The target is an ead/Ea22-like family protein from the Enterobacter cloacae complex.

Target sequence: MSNIDKHALREAAEKALPAMQRLLMMPNDELFDEVLLNVDGDVDAANAFNLLAGPENVLALLDELEAAEKRIAEHDRKCDEQYLLGMRAGWNFGTLEDADGFDAAYASRSKLIEAERAATAGKGEAS

Starting nanobody, numbered sequentially along the chain: QVQLQESGGGLVQAGGSLRLSCAASGSDISILYAGWYRQAPGKEREQVAGIAFSGSTEYADSVKGRFTISRDNDTVYLQMNSLKPEDTAVYYCAALIQDYSNYGLIGEYWGQGTQVTVSS

Backbone model:
């Protein structure tokens, strides 16, 4: 299953990290008093995280990260390409006195950018 | 997917004429600039003509008065008159195209090339 609940995983990890650190630092002969150390609560937090962060879920996260890295690299390449193509288009508009072409290309792109911003703002999602 | 397809090349006698066509495919596109380029064996590719979105044109000195570039929506033409043996080359169309179905991004597209051979 590739749809991981990242918020639940983060919450579980945030609880488990200090609990696992306390458990790892326990001296064996001094820490059998559950009342003093709340060992059952720390174990429960650790177990909840371990169920969520098993090998299957870690591999899914790594695959998602790799896919995201590939998308970022592709987007960076596209940004560079668009920058250079935009400079070429602008040069042609200027040297050929093509005000109509400049206005058409600029207005069309501006409308799409504003539509994207409106859609993103309505969702409250960061990308 | 935006693609360019050339047609109209062939063999012609010196002093003859040919008309090349370059059709841009796509569902919602605008040709911002298009040009015809040629490459003879052993030579570098050179631009012979260009046309703006507005229809303004430019030409290489070697073809002025003989070649005419024009456009009609998504098709670009090159009328070649008074052809000379030195016009023999593979002719390519290329265009900067804004694709409104793809966020208005600009792409550079090239055709596959069409052979023009002018015999003396």
């Amino acid at each position: 299953m590739s749809n991981i609940d990242k918020h639940a995983l983060r919450e579980a990890a945030e609880k488990a990290l200090p609990a696992m650190q306390r458990l790892l630092m326990m001296p064996n002969d001094e820490l059998f008093d559950e009342v003093l150390l709340n060992v059952d609560g720390d174990v429960d937090a650790a177990n909840a995280f371990n169920l969520l962060a098993g090998p299957e879920n870690v591999l899914a996260l790594l695959d998602e990260l790799e896919a995201a890295e590939k998308r970022i690299a592709e987007h960076d390449r596209k940004c560079d390409e668009q920058y250079l193509l935009g400079m070429r288009a602008g040069w042609n508009f200027g040297t050929l006195e093509d005000a109509d072409g400049f206005d058409a290309a600029y207005a069309s792109r501006s409308k799409l950018i504003e539509a994207e911003r409106a859609a993103t703002a309505g969702k409250g999602e960061a990308s | 997917q935006v693609q360019l397809q050339e047609s109209g090349g062939g063999l012609v006698q010196a002093g003859g004429s040919l008309r090349l066509s370059c059709a841009a495919s796509g569902s919602d596109i605008s040709i911002l600039y298009a040009g015809w380029y040629r490459q003879a064996p052993g030579k570098e590719r050179e631009q012979v003509a260009g046309i703006a979105f507005s229809g303004s044109t430019e030409y290489a000195d070697s073809v002025k008065g003989r070649f005419t570039i024009s456009r009609d929506n998504d098709t670009v033409y090159l009328q070649m008159n008074s052809l000379k043996p030195e016009d023999t080359a593979v002719y390519y169309c290329a265009a900067l195209i804004q694709d409104y179905s793809n966020y208005g991004l600009i792409g550079e597209y090239w055709g596959q090339g069409t052979q023009v051979t002018v015999s003396s």

All structures and outcomes here are model predictions, not experimental results.

The first candidate carries G104->A in the binder's CDR3, and its affinity is estimated to be lower than that of the starting design, which remains the template (the best design so far). The substitution adds a methyl group and restricts backbone freedom, but neither design can be placed reliably on the target, so no contact explains the drop.

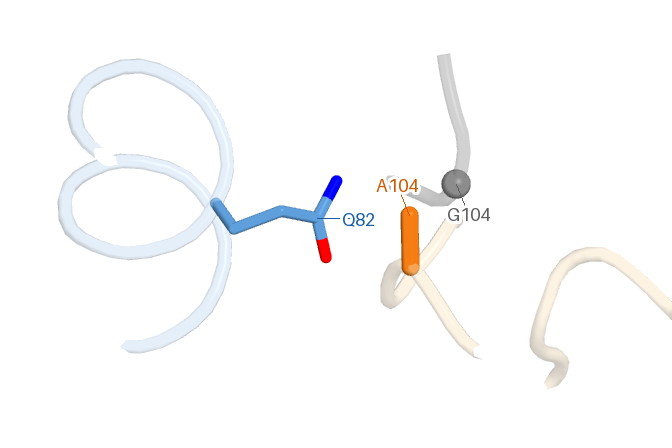
G104->A near target Q82, with the old binder laid onto the new pose; close-ups show the old side chain in gray, the new one in orange and target residues in blue. In every panel, a dashed line is a polar contact in that particular model; some don't hold up in repeat predictions, and the text doesn't count them.

For Y103->L, also in CDR3, the prediction is that binding holds steady. An aromatic ring gives way to a smaller aliphatic side chain, and the binder's position on the target is uncertain with either one. The template keeps its tyrosine.

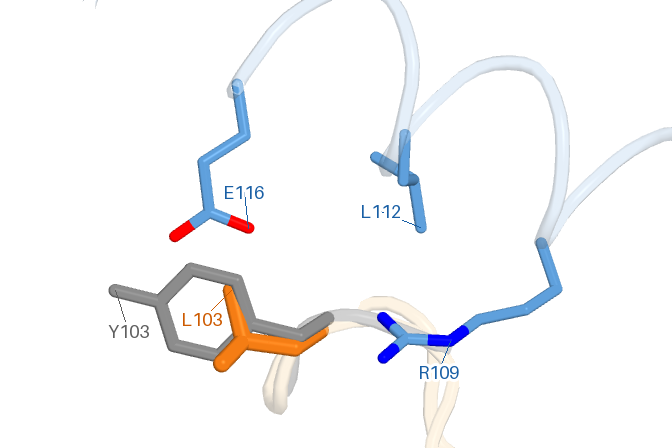
Y103->L, with target R109, L112 and E116.

With L32->I in CDR1 and Y103->S and E108->Y in CDR3, the computed outcome against the template is negative for binding. Together these move a side-chain branch, remove one ring and replace a negative charge with another ring. There is still no dependable binding geometry, and the loss cannot be assigned to any one substitution.

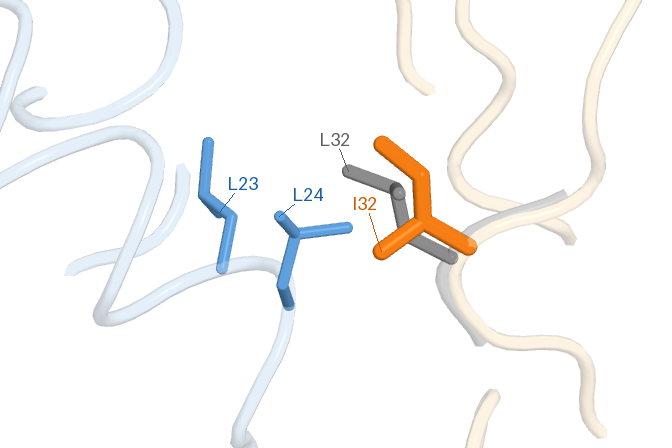
L32->I near target L23 and L24, with the old binder laid onto the new pose.

Engineered into the template's CDR2, S56->P is predicted to tighten binding. The binder now settles into a credible position, with the proline resting against target L96 and D98. Proline restricts the backbone and offers a small nonpolar ring, so it may hold the loop in a shape that fits this patch. This candidate becomes the template.

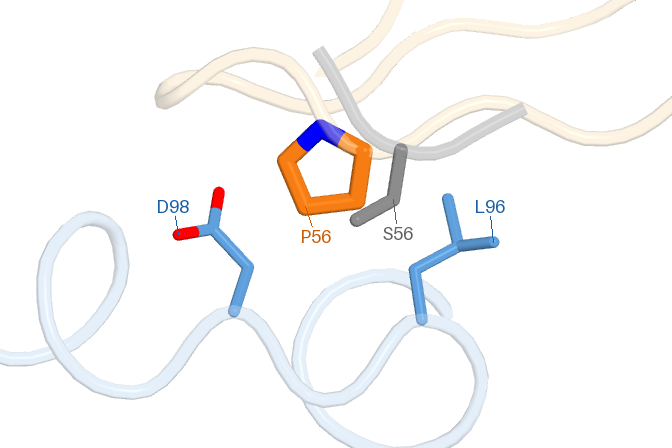
S56->P, with target L96 and D98.

The candidate with S54->L in CDR2 is expected to associate less readily than the template. Binder S54 hydrogen bonds to target D98 through both its backbone and its hydroxyl, and also bonds to the backbone of target G101. With leucine, the placement becomes uncertain. A branched, wholly nonpolar side chain probably suits this polar, acidic spot poorly.

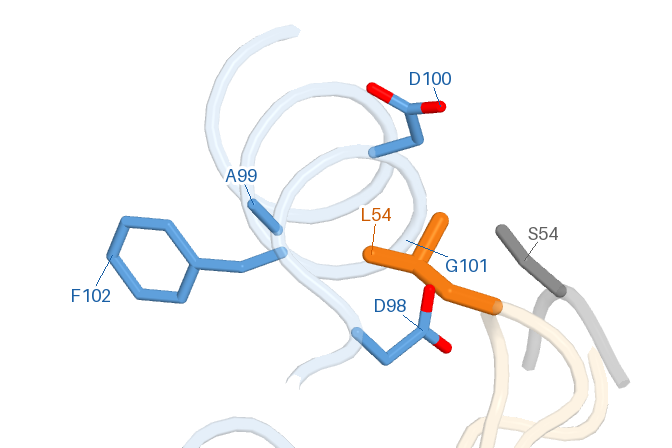
S54->L laid onto the template's pose, with target D98, A99, D100, G101 and F102.

When Y103->L is tried on the proline-bearing template, the takeaway is that predicted binding stays about level. Tyrosine and leucine both hydrogen bond to target R109 through the binder's backbone. That bond does not need the ring, which may be why the exchange is tolerated. The substitution is not kept.

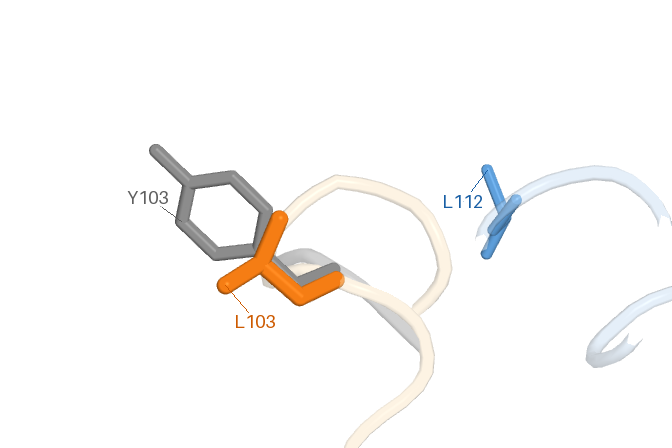
Y103->L, with target L112.

Computed against the template, Y100->H in CDR3 comes out flat for binding. The tyrosine lies against target S108 and L112, whereas the smaller histidine hydrogen bonds to S108. Elsewhere, binder L32 and Q98 gain contact with target A105, while binder F53 leaves target F93 and binder S54 loses its bond to target G101. Gains and losses appear to cancel, and the template stands.

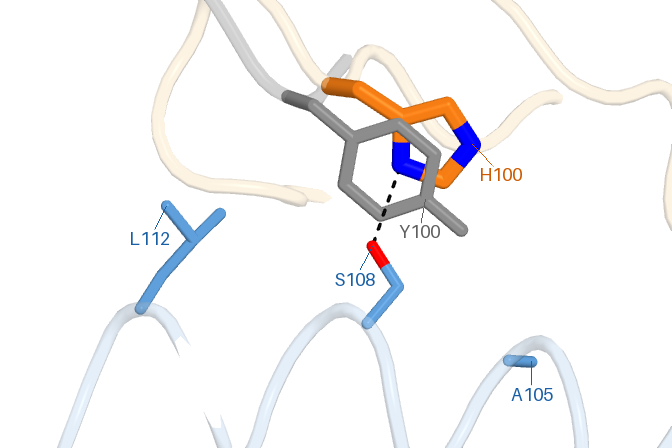
Y100->H, with target A105, S108 and L112.

Introduced together, A52->S and P56->S in CDR2 and E108->P in CDR3 loosen binding in the model. In the template, binder A52 and P56 both sit against target L96 and D98, and binder E108 forms a salt bridge with target R88. The candidate has no reliable placement. It undoes the helpful proline, makes position 52 polar and removes the bridging charge, and any of these could contribute.

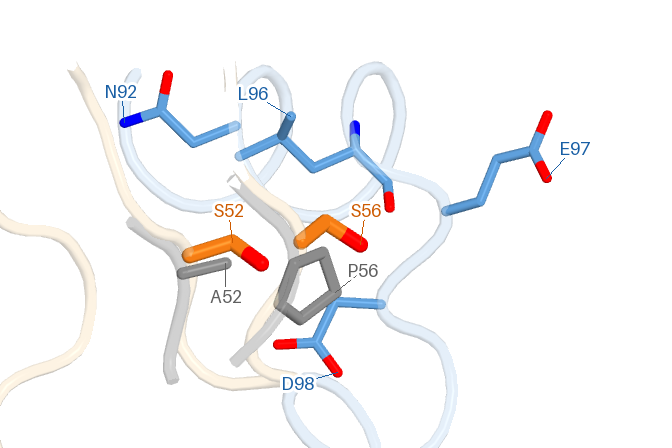
P56->S and A52->S laid onto the template's pose, with target N92, L96, E97 and D98.

The S54->K candidate's affinity is estimated to be close to that of the template. Lysine keeps the backbone hydrogen bond to target D98 and trades the serine's other bonds for contact with target D100 and G101. Unlike leucine, it is flexible and positively charged, which may compensate beside these aspartates, although no salt bridge is modelled. Serine stays.

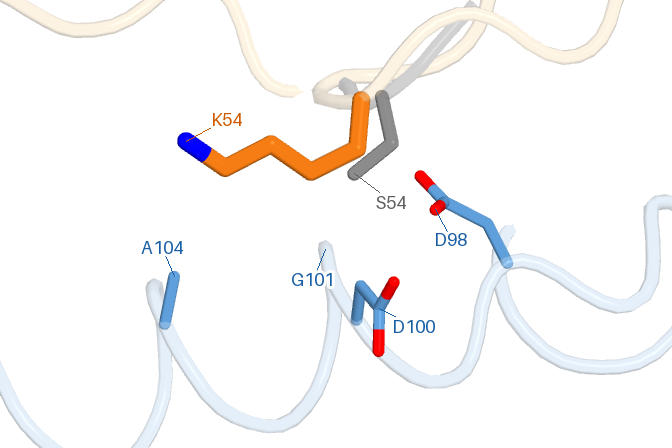
S54->K, with target D98, D100, G101 and A104.

For Y33->Q, S54->R and L105->V, one in each CDR, the prediction is that binding deteriorates. The template sets Y33 against target N92 and L96, S54 against target D98 and G101, and L105 against target Q82, whereas the candidate's position is unresolved. Since lysine is tolerated at 54, the smaller side chains at 33 and 105 are plausible causes, but arginine is not tested alone.

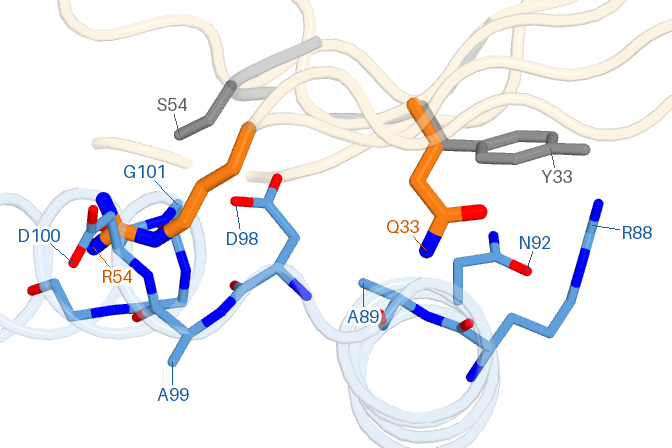
Y33->Q and S54->R laid onto the template's pose, with target R88, A89, N92 and D98 through D103.

The computed outcome of L96->S in the binder's CDR3 is strongly negative for binding relative to the template. This leucine nestles against R88 and A89 on a target helix, and with serine no convincing complex emerges. Serine is probably too short and polar to cover the alanine and the hydrocarbon stem of the arginine.

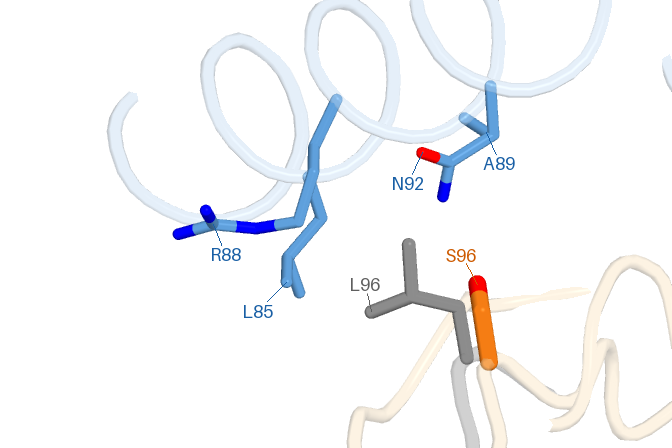
Binder L96->S, with target L85, R88, A89 and N92.

Placed in the template, P56->L is predicted to loosen binding greatly. The proline's fit against target L96 and D98 gives way to an uncertain placement, as seen earlier with serine. Leucine is nonpolar too, so proline's advantage seems to lie in its compact ring or its hold on the backbone rather than in hydrophobicity alone.

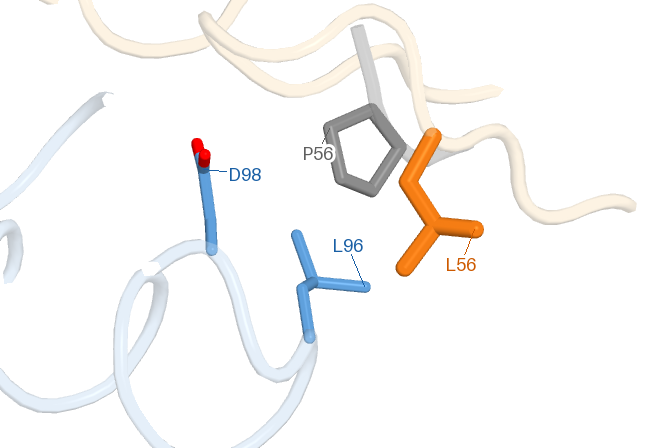
P56->L, with target L96 and D98.

The candidate combining Y100->H, Y103->L and I106->L in CDR3 is expected to associate more readily than the template. Binder H100 exchanges the tyrosine's packing for a hydrogen bond to target S108. Binder L103 keeps the backbone bond to target R109 and adds contact with target L112 and E116. Binder L106, like the isoleucine, bonds through its backbone to target Q82 and leans on target L85.

Nearby, binder L32 and Q98 reach target A105, binder L96 shifts from target R88 to L85, and binder F53 loses target F93. The first two substitutions are each neutral alone, which suggests a role for I106->L or for the combination, but no candidate separates these possibilities. All three enter the template.

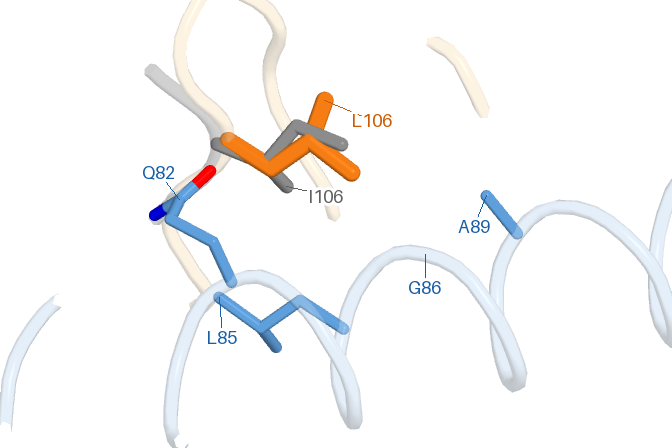
I106->L, with target Q82, L85, G86 and A89.

With F53->L and P56->S in CDR2 and G104->W in CDR3, affinity is estimated to be far lower than that of the new template. Beforehand, binder F53 meets target D98 and G101, P56 meets target L96 and D98, and G104 just grazes target R109 and L112. Afterward, the binder cannot be positioned with confidence. Losing the proline and putting a bulky ring in place of glycine are both plausible causes.

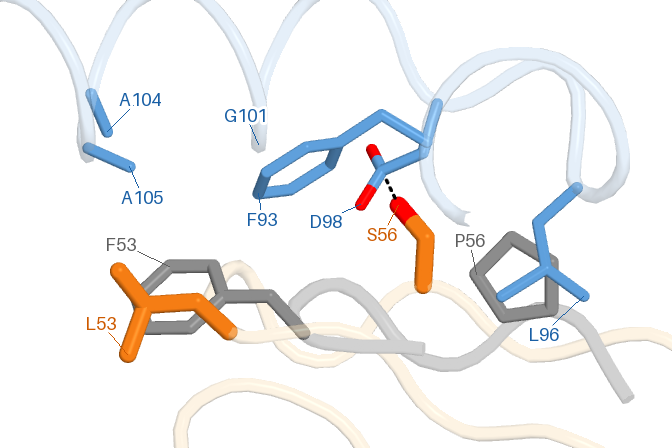
F53->L and P56->S, with target F93, L96, D98, G101, A104 and A105.

For F53->L alone, the takeaway is that predicted binding improves. Leucine retains the backbone hydrogen bond to target D98 and the contact with target G101, and it restores contact with target F93. The smaller side chain may fit more easily beside that ring. The preceding loss therefore probably stems from the other substitutions or their combination. F53->L joins the template.

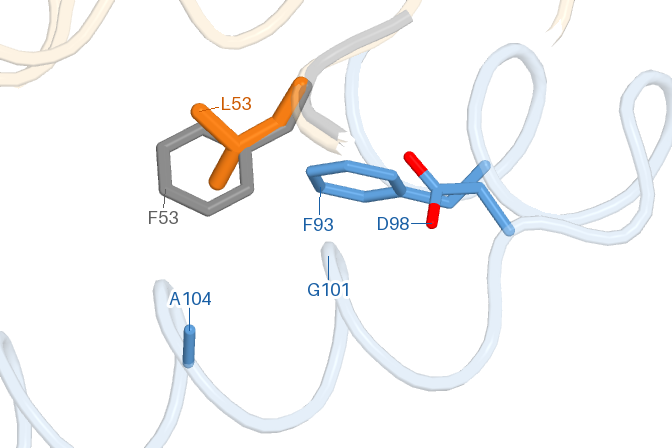
F53->L, with target F93, D98, G101 and A104.

Computed against this template, E58->Y in CDR2 is negative for binding. The glutamate lies along target L96, presumably using its methylene groups, while tyrosine only brushes it. A rigid ring may be unable to follow the same path, even though the neighbour is hydrophobic. Glutamate is retained.

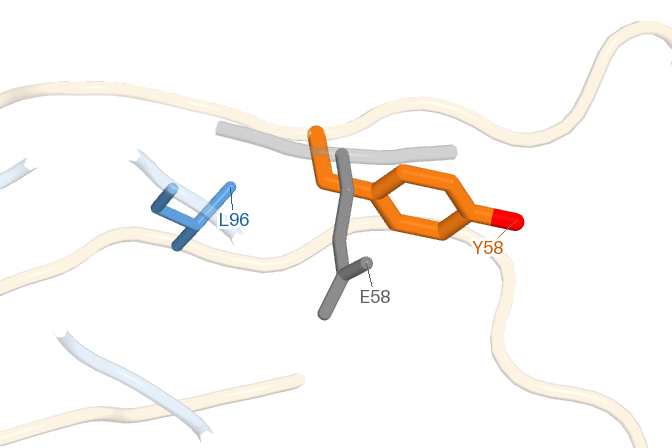
E58->Y, with target L96.

Built into the template's CDR1, L32->V is predicted to loosen binding. Leucine spans target F93 and A105, but the shorter valine reaches only F93. Binder A52 also loses target L96, and binder S54 loses its bond to the backbone of target G101, suggesting that leucine's reach helps seat CDR2 as well. The template keeps leucine.

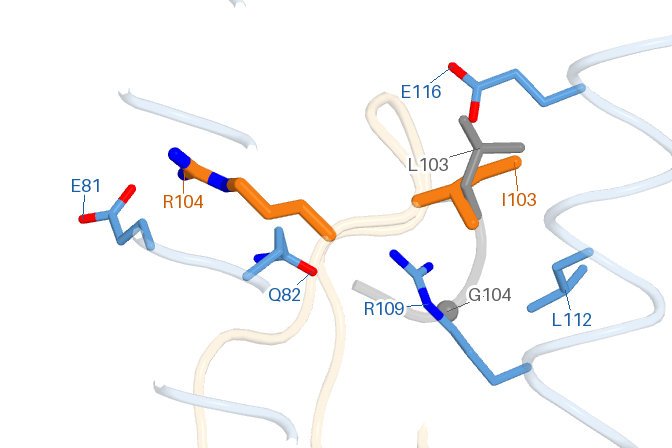

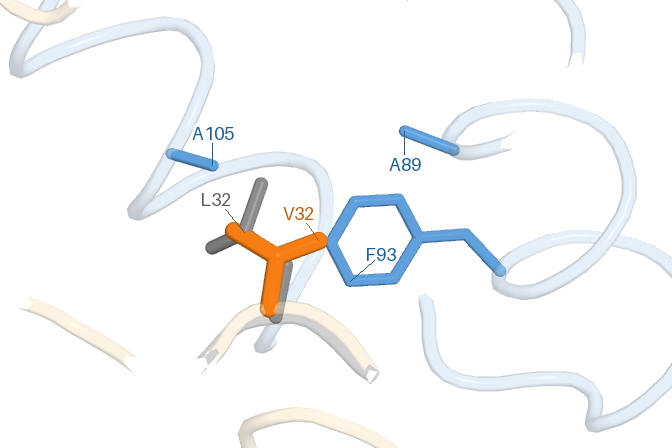Close-ups of L103->I and G104->R with target E81, Q82, R109, L112 and E116, and of L32->V with target A89, F93 and A105.

Between E58->Y and L32->V, on the same template, comes a candidate with T57->Y in CDR2 and L103->I and G104->R in CDR3, which is expected to associate far less readily. In the template, T57 only skims target L96, G104 skims target R109 and L112, and L103 bonds to target R109 through its backbone and touches target E116. The candidate's placement is unreliable, so the cause is unresolved, though every candidate that replaces G104 fares worse.

The best design overall carries F53->L, S56->P, Y100->H, Y103->L and I106->L. It is predicted to bind far better than the starting design, with moderate confidence in its interface.

Final sequence: QVQLQESGGGLVQAGGSLRLSCAASGSDISILYAGWYRQAPGKEREQVAGIALSGPTEYADSVKGRFTISRDNDTVYLQMNSLKPEDTAVYYCAALIQDHSNLGLLGEYWGQGTQVTVSS

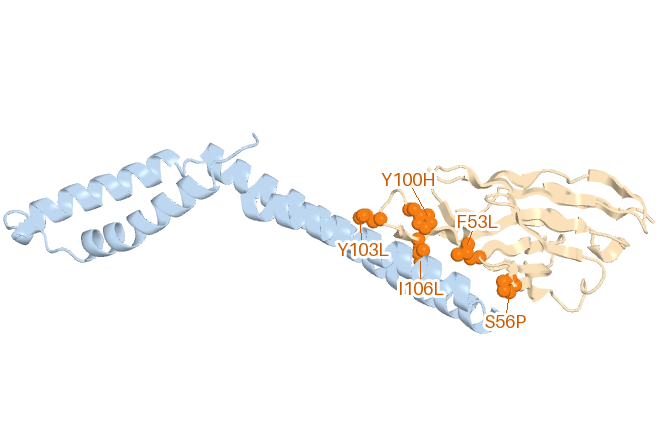
The whole final complex, with the target in pale blue, the binder in pale orange and side chains that differ from the start as orange spheres.

The predictions favor a CDR2 fitted closely around target L96, D98 and G101, with proline at binder position 56, leucine at 53 beside target F93, alanine at 52 and glutamate at 58. Position 54 suits a hydrogen-bonding serine and tolerates lysine. In CDR1, they favor a leucine at 32 long enough to span target F93 and A105, alongside Y33 on target N92 and L96.

Along the target's helices, the favored CDR3 presents leucines at 96, 103, 105 and 106, with hydrogen bonds from Q98 and H100 and a salt bridge from E108 to target R88. Of these, binder L96 has the clearest individual support. The predictions argue against serine at binder position 96, replacing P56 or G104, leucine at 54, tyrosine at 58 and shortening L32.